# Side-chain substitutions in a minibinder against biotin synthase

The target was biotin synthase from Deferribacterales.

Target sequence: MNQFELLADKILKNKTPKDEELLSILETDDLEDLLKVSVKIRKHFFGNTVHLCSILNTKSGMCGEDCKFCAQSKHYNVDIVKHPFVKEEKINDFIDKNENTNLHRLCFVTSGKKLVRKEVNKLSELIRDSFTSKKFCASVGVLSEEELKILKEAGVSRYHHNLETSRSFYDKICTTHSYNERVKTVKKAKEIGFSVCCGGIFGMGESDEDILELASTLKELDVDSIPINFLNSIKGTPFEKYNFLTPEKCLKIIVFFRFYFPDKEVLVCAGRIENIKHLHEKVFDAGASGIMTGDYLTRKGRTYRQDLQMIEKIGYSVL

Starting minibinder: QEMSEEAREKLEGMLNSDSFLHQFYGNQLLKLWYEEGFSDAEEFLELVKEVIEQTEEQSAEIFN

Predicted starting complex, target first:
């Protein structure tokens, strides 16, 4: 019985692994044996089921951009994806047209901006007035306690807010936002009664010890779901070499979170295809209980049908 | 050589963004300019524009 088989037996007996045992997952060269072991833990807690989730970006852009600059960005060949809070018909279409899909959860997100009170109220109204079998998640920024309660009462069952990385690494790479503010937002959402989705972005130059530190913080916060994003490289820039994740390392990170959180949801999100490449079908054996997939209504949404077909082909069942 | 005002304004936008990805690359760009010896103001502005362009779609899709 190899070290990972012994570790999995420990986990299935509800015993906590030592830090060095968990770090060995990230360091091993024996991915095939690791996956055989991780799938045992995954199947013990989740069977062969998979949750599919999809996002609607409700508002995007960079804080502080001039509206006239936004209107003229095409003149400078700067392709900045941004938009104000979307029209209500787009929200309604996202909800209504996905009723007949195998999506488990529909997620409303923002990028670069947060929702303001008026927008929180509108989103809540639309969710409250919807008729759907789907569950809702929101990831719309650092909101006040009252704004979070508005979403919860409207029927949003899960709130997403990442810590992004370990406190130690975060303090090295971000000076404009407090790690403590992120922690407070997660705690508030938990206290209000949300299921909490909280994870990070990998491939930014963090160490294996940083990954362990992040996991330790997530455990202290008693998070319910761990979303894993993988950073895509910025090609043709000095930063192209800052993203060094291999497909194998991505899978080992997923295994690590399955071992650390045996019965929690692990969701593989942005950067899945681009970073895991030819091994992307292995995410569920590695321990993912779900993936973020494309909206089938968009041209990018061919990913939904491809993901559904892949899941069935490899012997898993969308729940 | 001093950073152009346009590059400074774009970097401030990145650093003040609610997107962690923008914050991350904004800090990396500042480090490149002030600590790692990037000195051509026009090349730096074009680099800032390129980084913003490549990260915007990724930032919109990250579960952040």

All structures and outcomes here were predicted by computation, with no binding measurements behind them.

## Helices 2 and 3 against the target's nonpolar surface

The first mutant changed binder Phe24 to Leu and Leu47 to Ile, and came out ahead of the starting design in the prediction. On helix 2, Leu24 lay against target Ile173 and Met204 as the phenylalanine had, suggesting that this nonpolar patch did not require a ring. On helix 3, Ile47 kept target Pro238 but lost Thr237. Contacts elsewhere were both gained and lost, leaving no clear explanation for the improvement. Both substitutions entered the baseline, the best design so far.

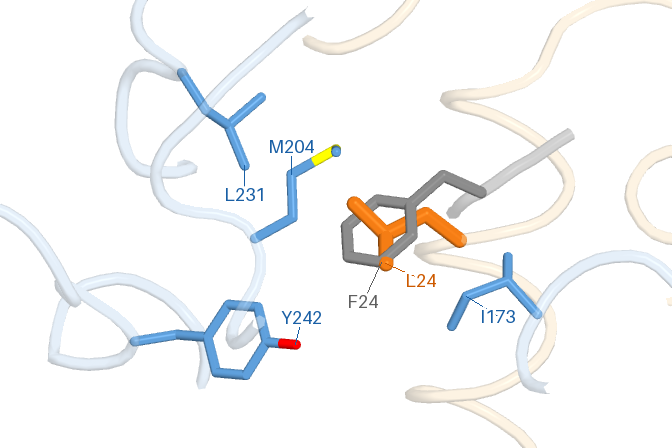
Binder Phe24 to Leu beside target Ile173, Met204, Leu231 and Tyr242, with the old side chain gray, the new one orange and target residues blue. Dashes in these pictures mark polar contacts in a single prediction; the discussion ignores those that don't recur across predictions.

Binder Phe20 to Tyr, combined with Val51 to Ala, fell far behind the baseline. Tyr20 on helix 2 retained target Glu164, Tyr170, Ile173 and Met204, whereas Ala51 on helix 3 lost the valine's contact with target Phe239 and only grazed Ile234. The binder also shifted on the target. Burying a hydroxyl or removing nonpolar bulk could each have been costly, but the pairing did not separate them.

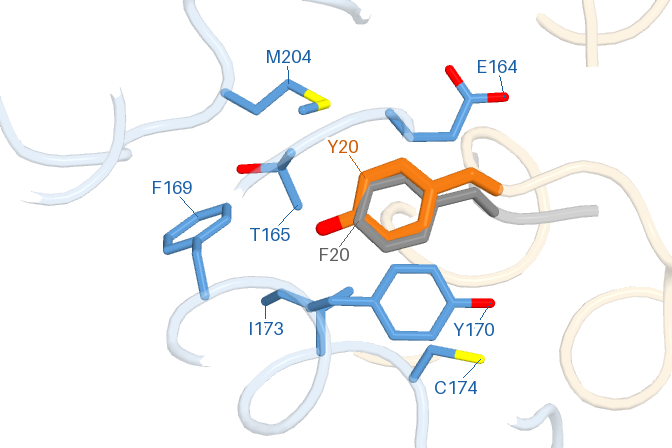
Binder Phe20 to Tyr among target Glu164, Tyr170, Ile173 and Met204.

Changing binder Met14 to Gln and Glu61 to Asp put the mutant behind in the prediction. Met14 on helix 1 had brushed target Phe69, while the glutamine found no stable partner. Near the end of helix 3, Glu61 had sat close to the like charge of target Glu274, and Asp61 met target Lys300 instead. That seemingly favorable exchange did not explain the decline. Lost nonpolar contacts, including binder Leu21 with target Leu231, may have contributed.

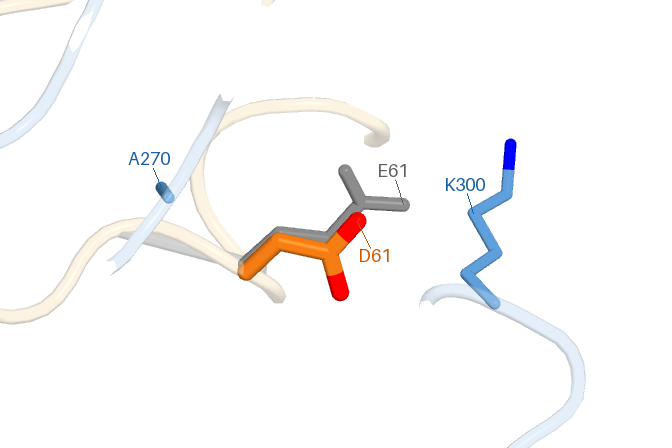
Binder Glu61 to Asp near target Ala270 and Lys300.

Shortening binder Gln54 to Asn left the prediction about level, and the baseline stood. The glutamine, on helix 3, had rested against target Ile234 and Lys235 and hydrogen-bonded to the Lys235 backbone. Asparagine kept only Ile234, which binder Val51 now also touched. Either the hydrogen bond mattered little or the new packing offset its loss.

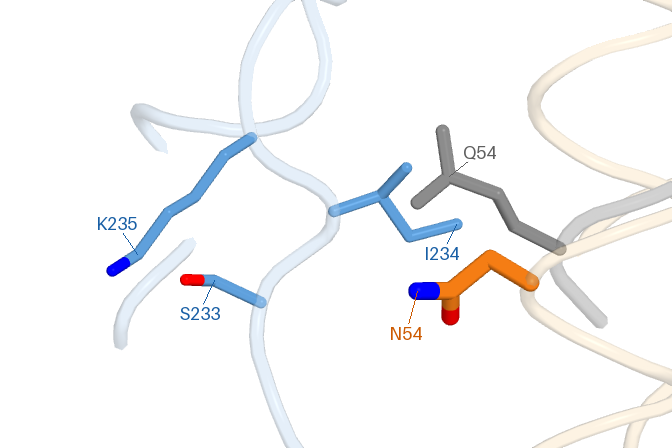
Binder Gln54 to Asn alongside target Ser233, Ile234 and Lys235.

With binder Leu24 to Glu as its only substitution, the next mutant came out far behind. Glutamate still touched target Ile173 but no longer reached Met204. A carboxylate is costly to remove from water, and these nonpolar neighbors offered it no compensating charge or strong hydrogen bond, which probably accounted for the drop.

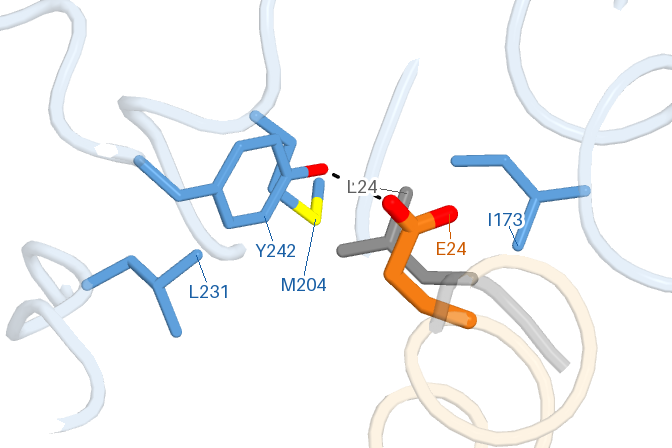
Binder Leu24 to Glu beside target Ile173, Met204, Leu231 and Tyr242.

The mutant carrying binder Ser19 to Asn and Glu50 to Asn roughly tied with the baseline and was not kept. In the loop before helix 2, position 19 exchanged a glancing contact with target Met62 for a hydrogen bond to the backbone of target Ser111. Asn50 on helix 3 stayed against target Thr237 and added a bond to the Gly236 backbone. The binder shifted and its Lys10 and Ile52 lost target Phe69, possibly cancelling any benefit from the new bonds.

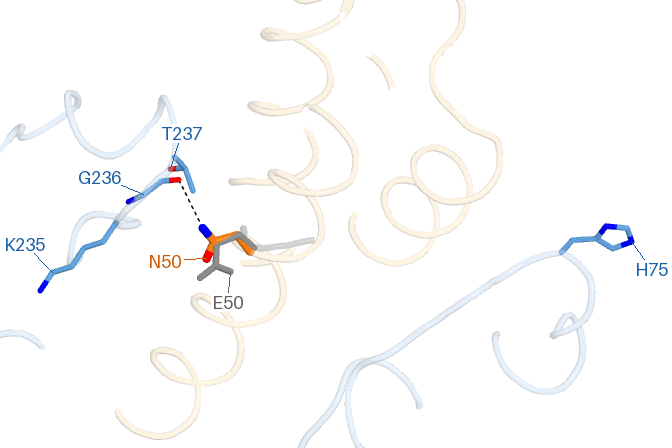
Binder Glu50 to Asn near target Lys235, Gly236 and Thr237.

## The C-terminal segment and the interface edges

Binder Gln28 to His together with Phe63 to Gly came out ahead in the prediction. His28 on helix 2 kept target Phe239 and added Tyr242, plausibly because its ring suited these aromatic neighbors. In the binder's tail, Phe63 had been enclosed by target residues including Ile55, Val109, His160 and Met292, with backbone hydrogen bonds to Asn162 and Asn229. Glycine only skimmed target Thr110, Ser139 and His160.

The binder settled differently, gaining hydrogen bonds from its Leu15 backbone to target Thr176 and from its Glu56 to target Ser111. Removing the bulky ring may have allowed a better overall fit, although neither substitution could be credited alone. Both were carried into the baseline.

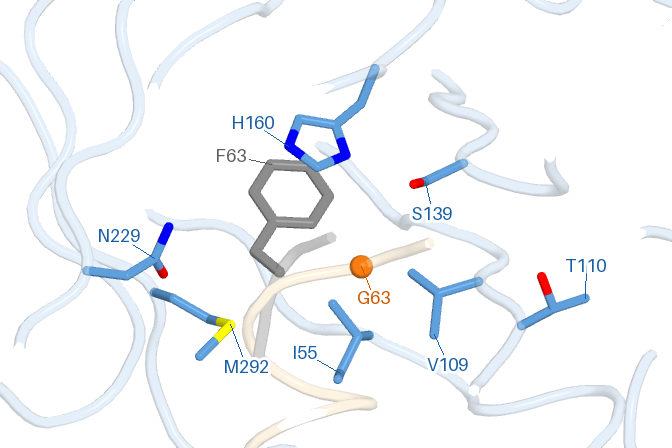
Binder Phe63 to Gly among target Ile55, Val109, Thr110, Ser139, His160 and Met292.

Returning binder Leu24 to Phe while changing Glu61 to Gln made little difference to the prediction, and neither was retained. Phe24 added target Leu231 and Tyr242 to the leucine's contacts, and Gln61 lay against target Ala270 and Met292 as the glutamate had. This was consistent with position 24 accepting either hydrophobic residue and position 61 not requiring a negative charge.

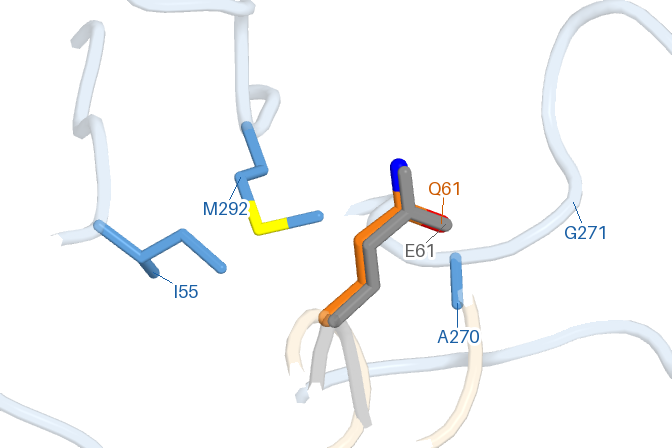
Binder Glu61 to Gln beside target Ile55, Ala270, Gly271 and Met292.

Binder Glu56 to Asp finished about even with the baseline, which was kept. The glutamate on helix 3 had touched target Val81 and hydrogen-bonded to Ser111, while the shorter aspartate scarcely reached target Ser60 and Ser111. The original contacts therefore appeared dispensable.

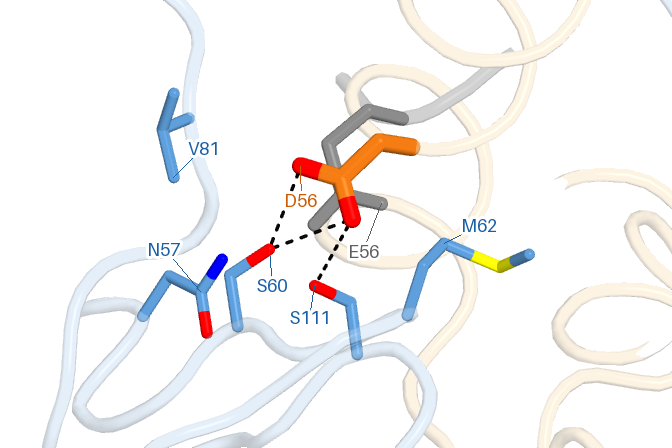
Binder Glu56 to Asp near target Ser60, Val81 and Ser111.

Pairing binder Gly13 to Glu with Glu50 to Arg moved the design neither ahead nor behind, so the baseline remained. Glu13 on helix 1 made fuller contact with target Met62 than glycine had, and Arg50 kept target Thr237. Elsewhere, hydrogen bonds to target His177 and Asn162 disappeared. Tolerance of the charge reversal, like the earlier asparagine, suggested that charge mattered little at binder position 50.

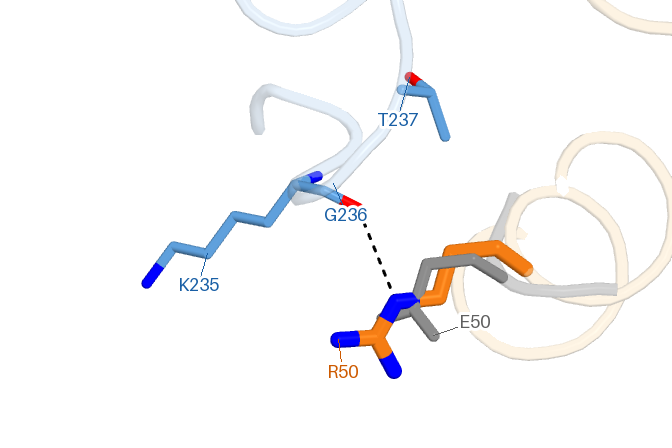
Binder Glu50 to Arg alongside target Lys235, Gly236 and Thr237.

Binder Ser19 to Gly with Glu61 to Lys landed far behind in the prediction. Ser19 had lightly touched target Gly112, and Glu61 had rested on target Ala270 and Met292. The mutant could not be placed reliably on the target, so no new contacts could explain the result. A more flexible loop or a poorly accommodated positive charge remained possible causes.

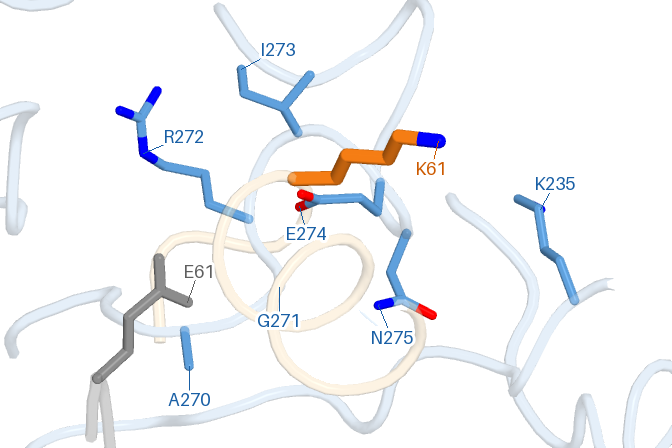
Binder Glu61 to Lys, overlaid on the earlier design's pose, near target Ala270, Arg272 and Glu274.

## The target loops around Phe239 and Met62

Enlarging binder Tyr25 to Trp brought the mutant out ahead, and it became the baseline. The tyrosine on helix 2 had contacted target Ile234 and Phe239; tryptophan kept both and extended to Leu231 and Tyr242. Binder Phe20 also gained target Ile201, and binder Gln54 regained its packing against target Lys235. The gain belonged to this single substitution, probably because the broader indole covered more of the loop's hydrophobic face.

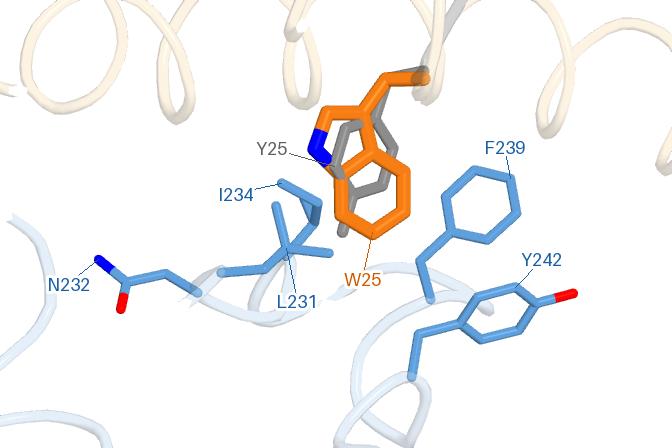
Binder Tyr25 to Trp among target Leu231, Ile234, Phe239 and Tyr242.

The prediction was essentially unchanged by binder Ile52 to Val, which was not carried forward. The isoleucine on helix 3 had no persistent partner in this baseline, whereas valine touched target Met62. Meanwhile, binder Phe20 lost target Ile201, and binder Gln58 and Glu61 lost target Ala270. These differences may have balanced out.

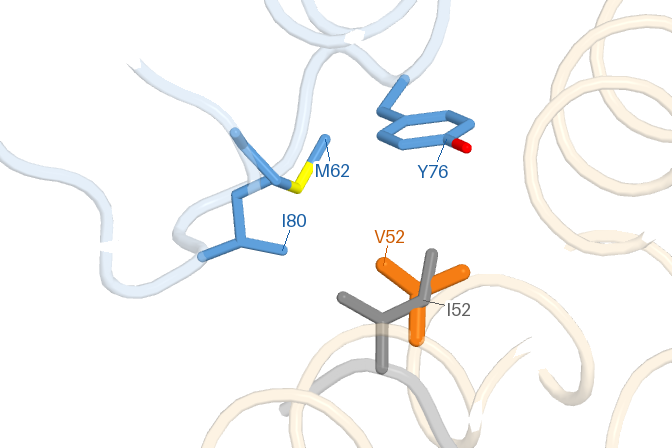
Binder Ile52 to Val near target Met62, Tyr76 and Ile80.

Binder Asn16 to Gln with Glu56 to Val came out about level, leaving the baseline in place. Asn16 on helix 1 had only brushed target Thr176, while Gln16 touched target Cys67 and formed a hydrogen bond between its backbone and that of target Gly64. Binder position 56 traded a faint contact with target Ser60 for a backbone hydrogen bond to Ser111. The added contacts brought no clear predicted advantage.

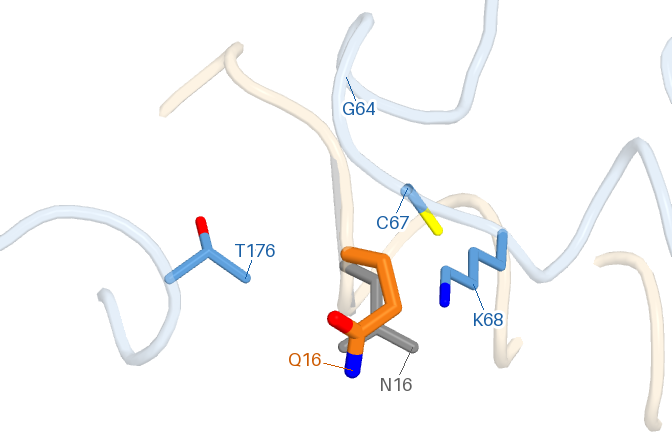
Binder Asn16 to Gln beside target Gly64, Cys67, Lys68 and Thr176.

## The interface as a whole

The best design combined Phe24 to Leu, Tyr25 to Trp, Gln28 to His, Leu47 to Ile and Phe63 to Gly. It came out far ahead of the starting design in the prediction, with a confidently modelled interface.

Final sequence: QEMSEEAREKLEGMLNSDSFLHQLWGNHLLKLWYEEGFSDAEEFLEIVKEVIEQTEEQSAEIGN

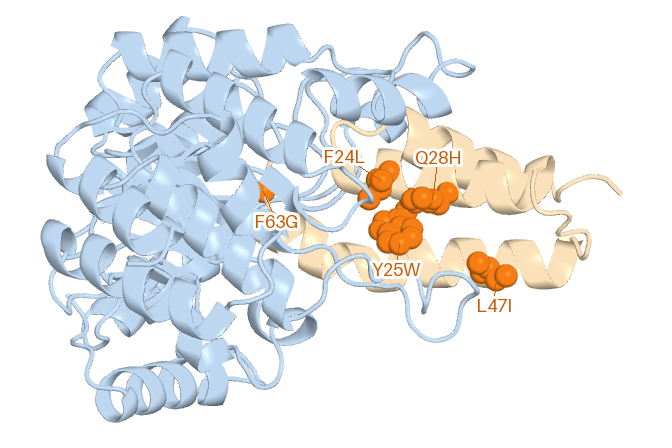
The final complex, with the target pale blue, the binder pale orange and side chains that differ from the start shown as orange spheres.

The predictions favored a hydrophobic helix 2 face spanning adjoining target patches. Binder Phe20 and a nonpolar residue at 24, either Leu or Phe, covered target Ile173 and Met204. Binder Trp25, the only improvement made in isolation, covered the target loop from Leu231 to Tyr242, supported by binder His28, Leu29, Leu32, Ile47 and Val51. At the C-terminal end, binder Gln58, Ile62 and Asn64 supplied hydrogen bonds, though none was varied. Glycine at 63 was favored in combination with His28, while binder positions 50, 52, 54 and 56 tolerated the alternatives tried.

The clearest feature to avoid was a negative charge at binder position 24. The predictions also disfavored Tyr20 with Ala51, Gly19 with Lys61 and, less severely, Gln14 with Asp61, without showing which member of each pair was responsible. They therefore supported keeping Met14, Phe20 and Val51, with Ser or Asn at 19 and Glu or Gln at 61, and favored fuller coverage of the target's nonpolar loop over extra hydrogen bonds at the edges.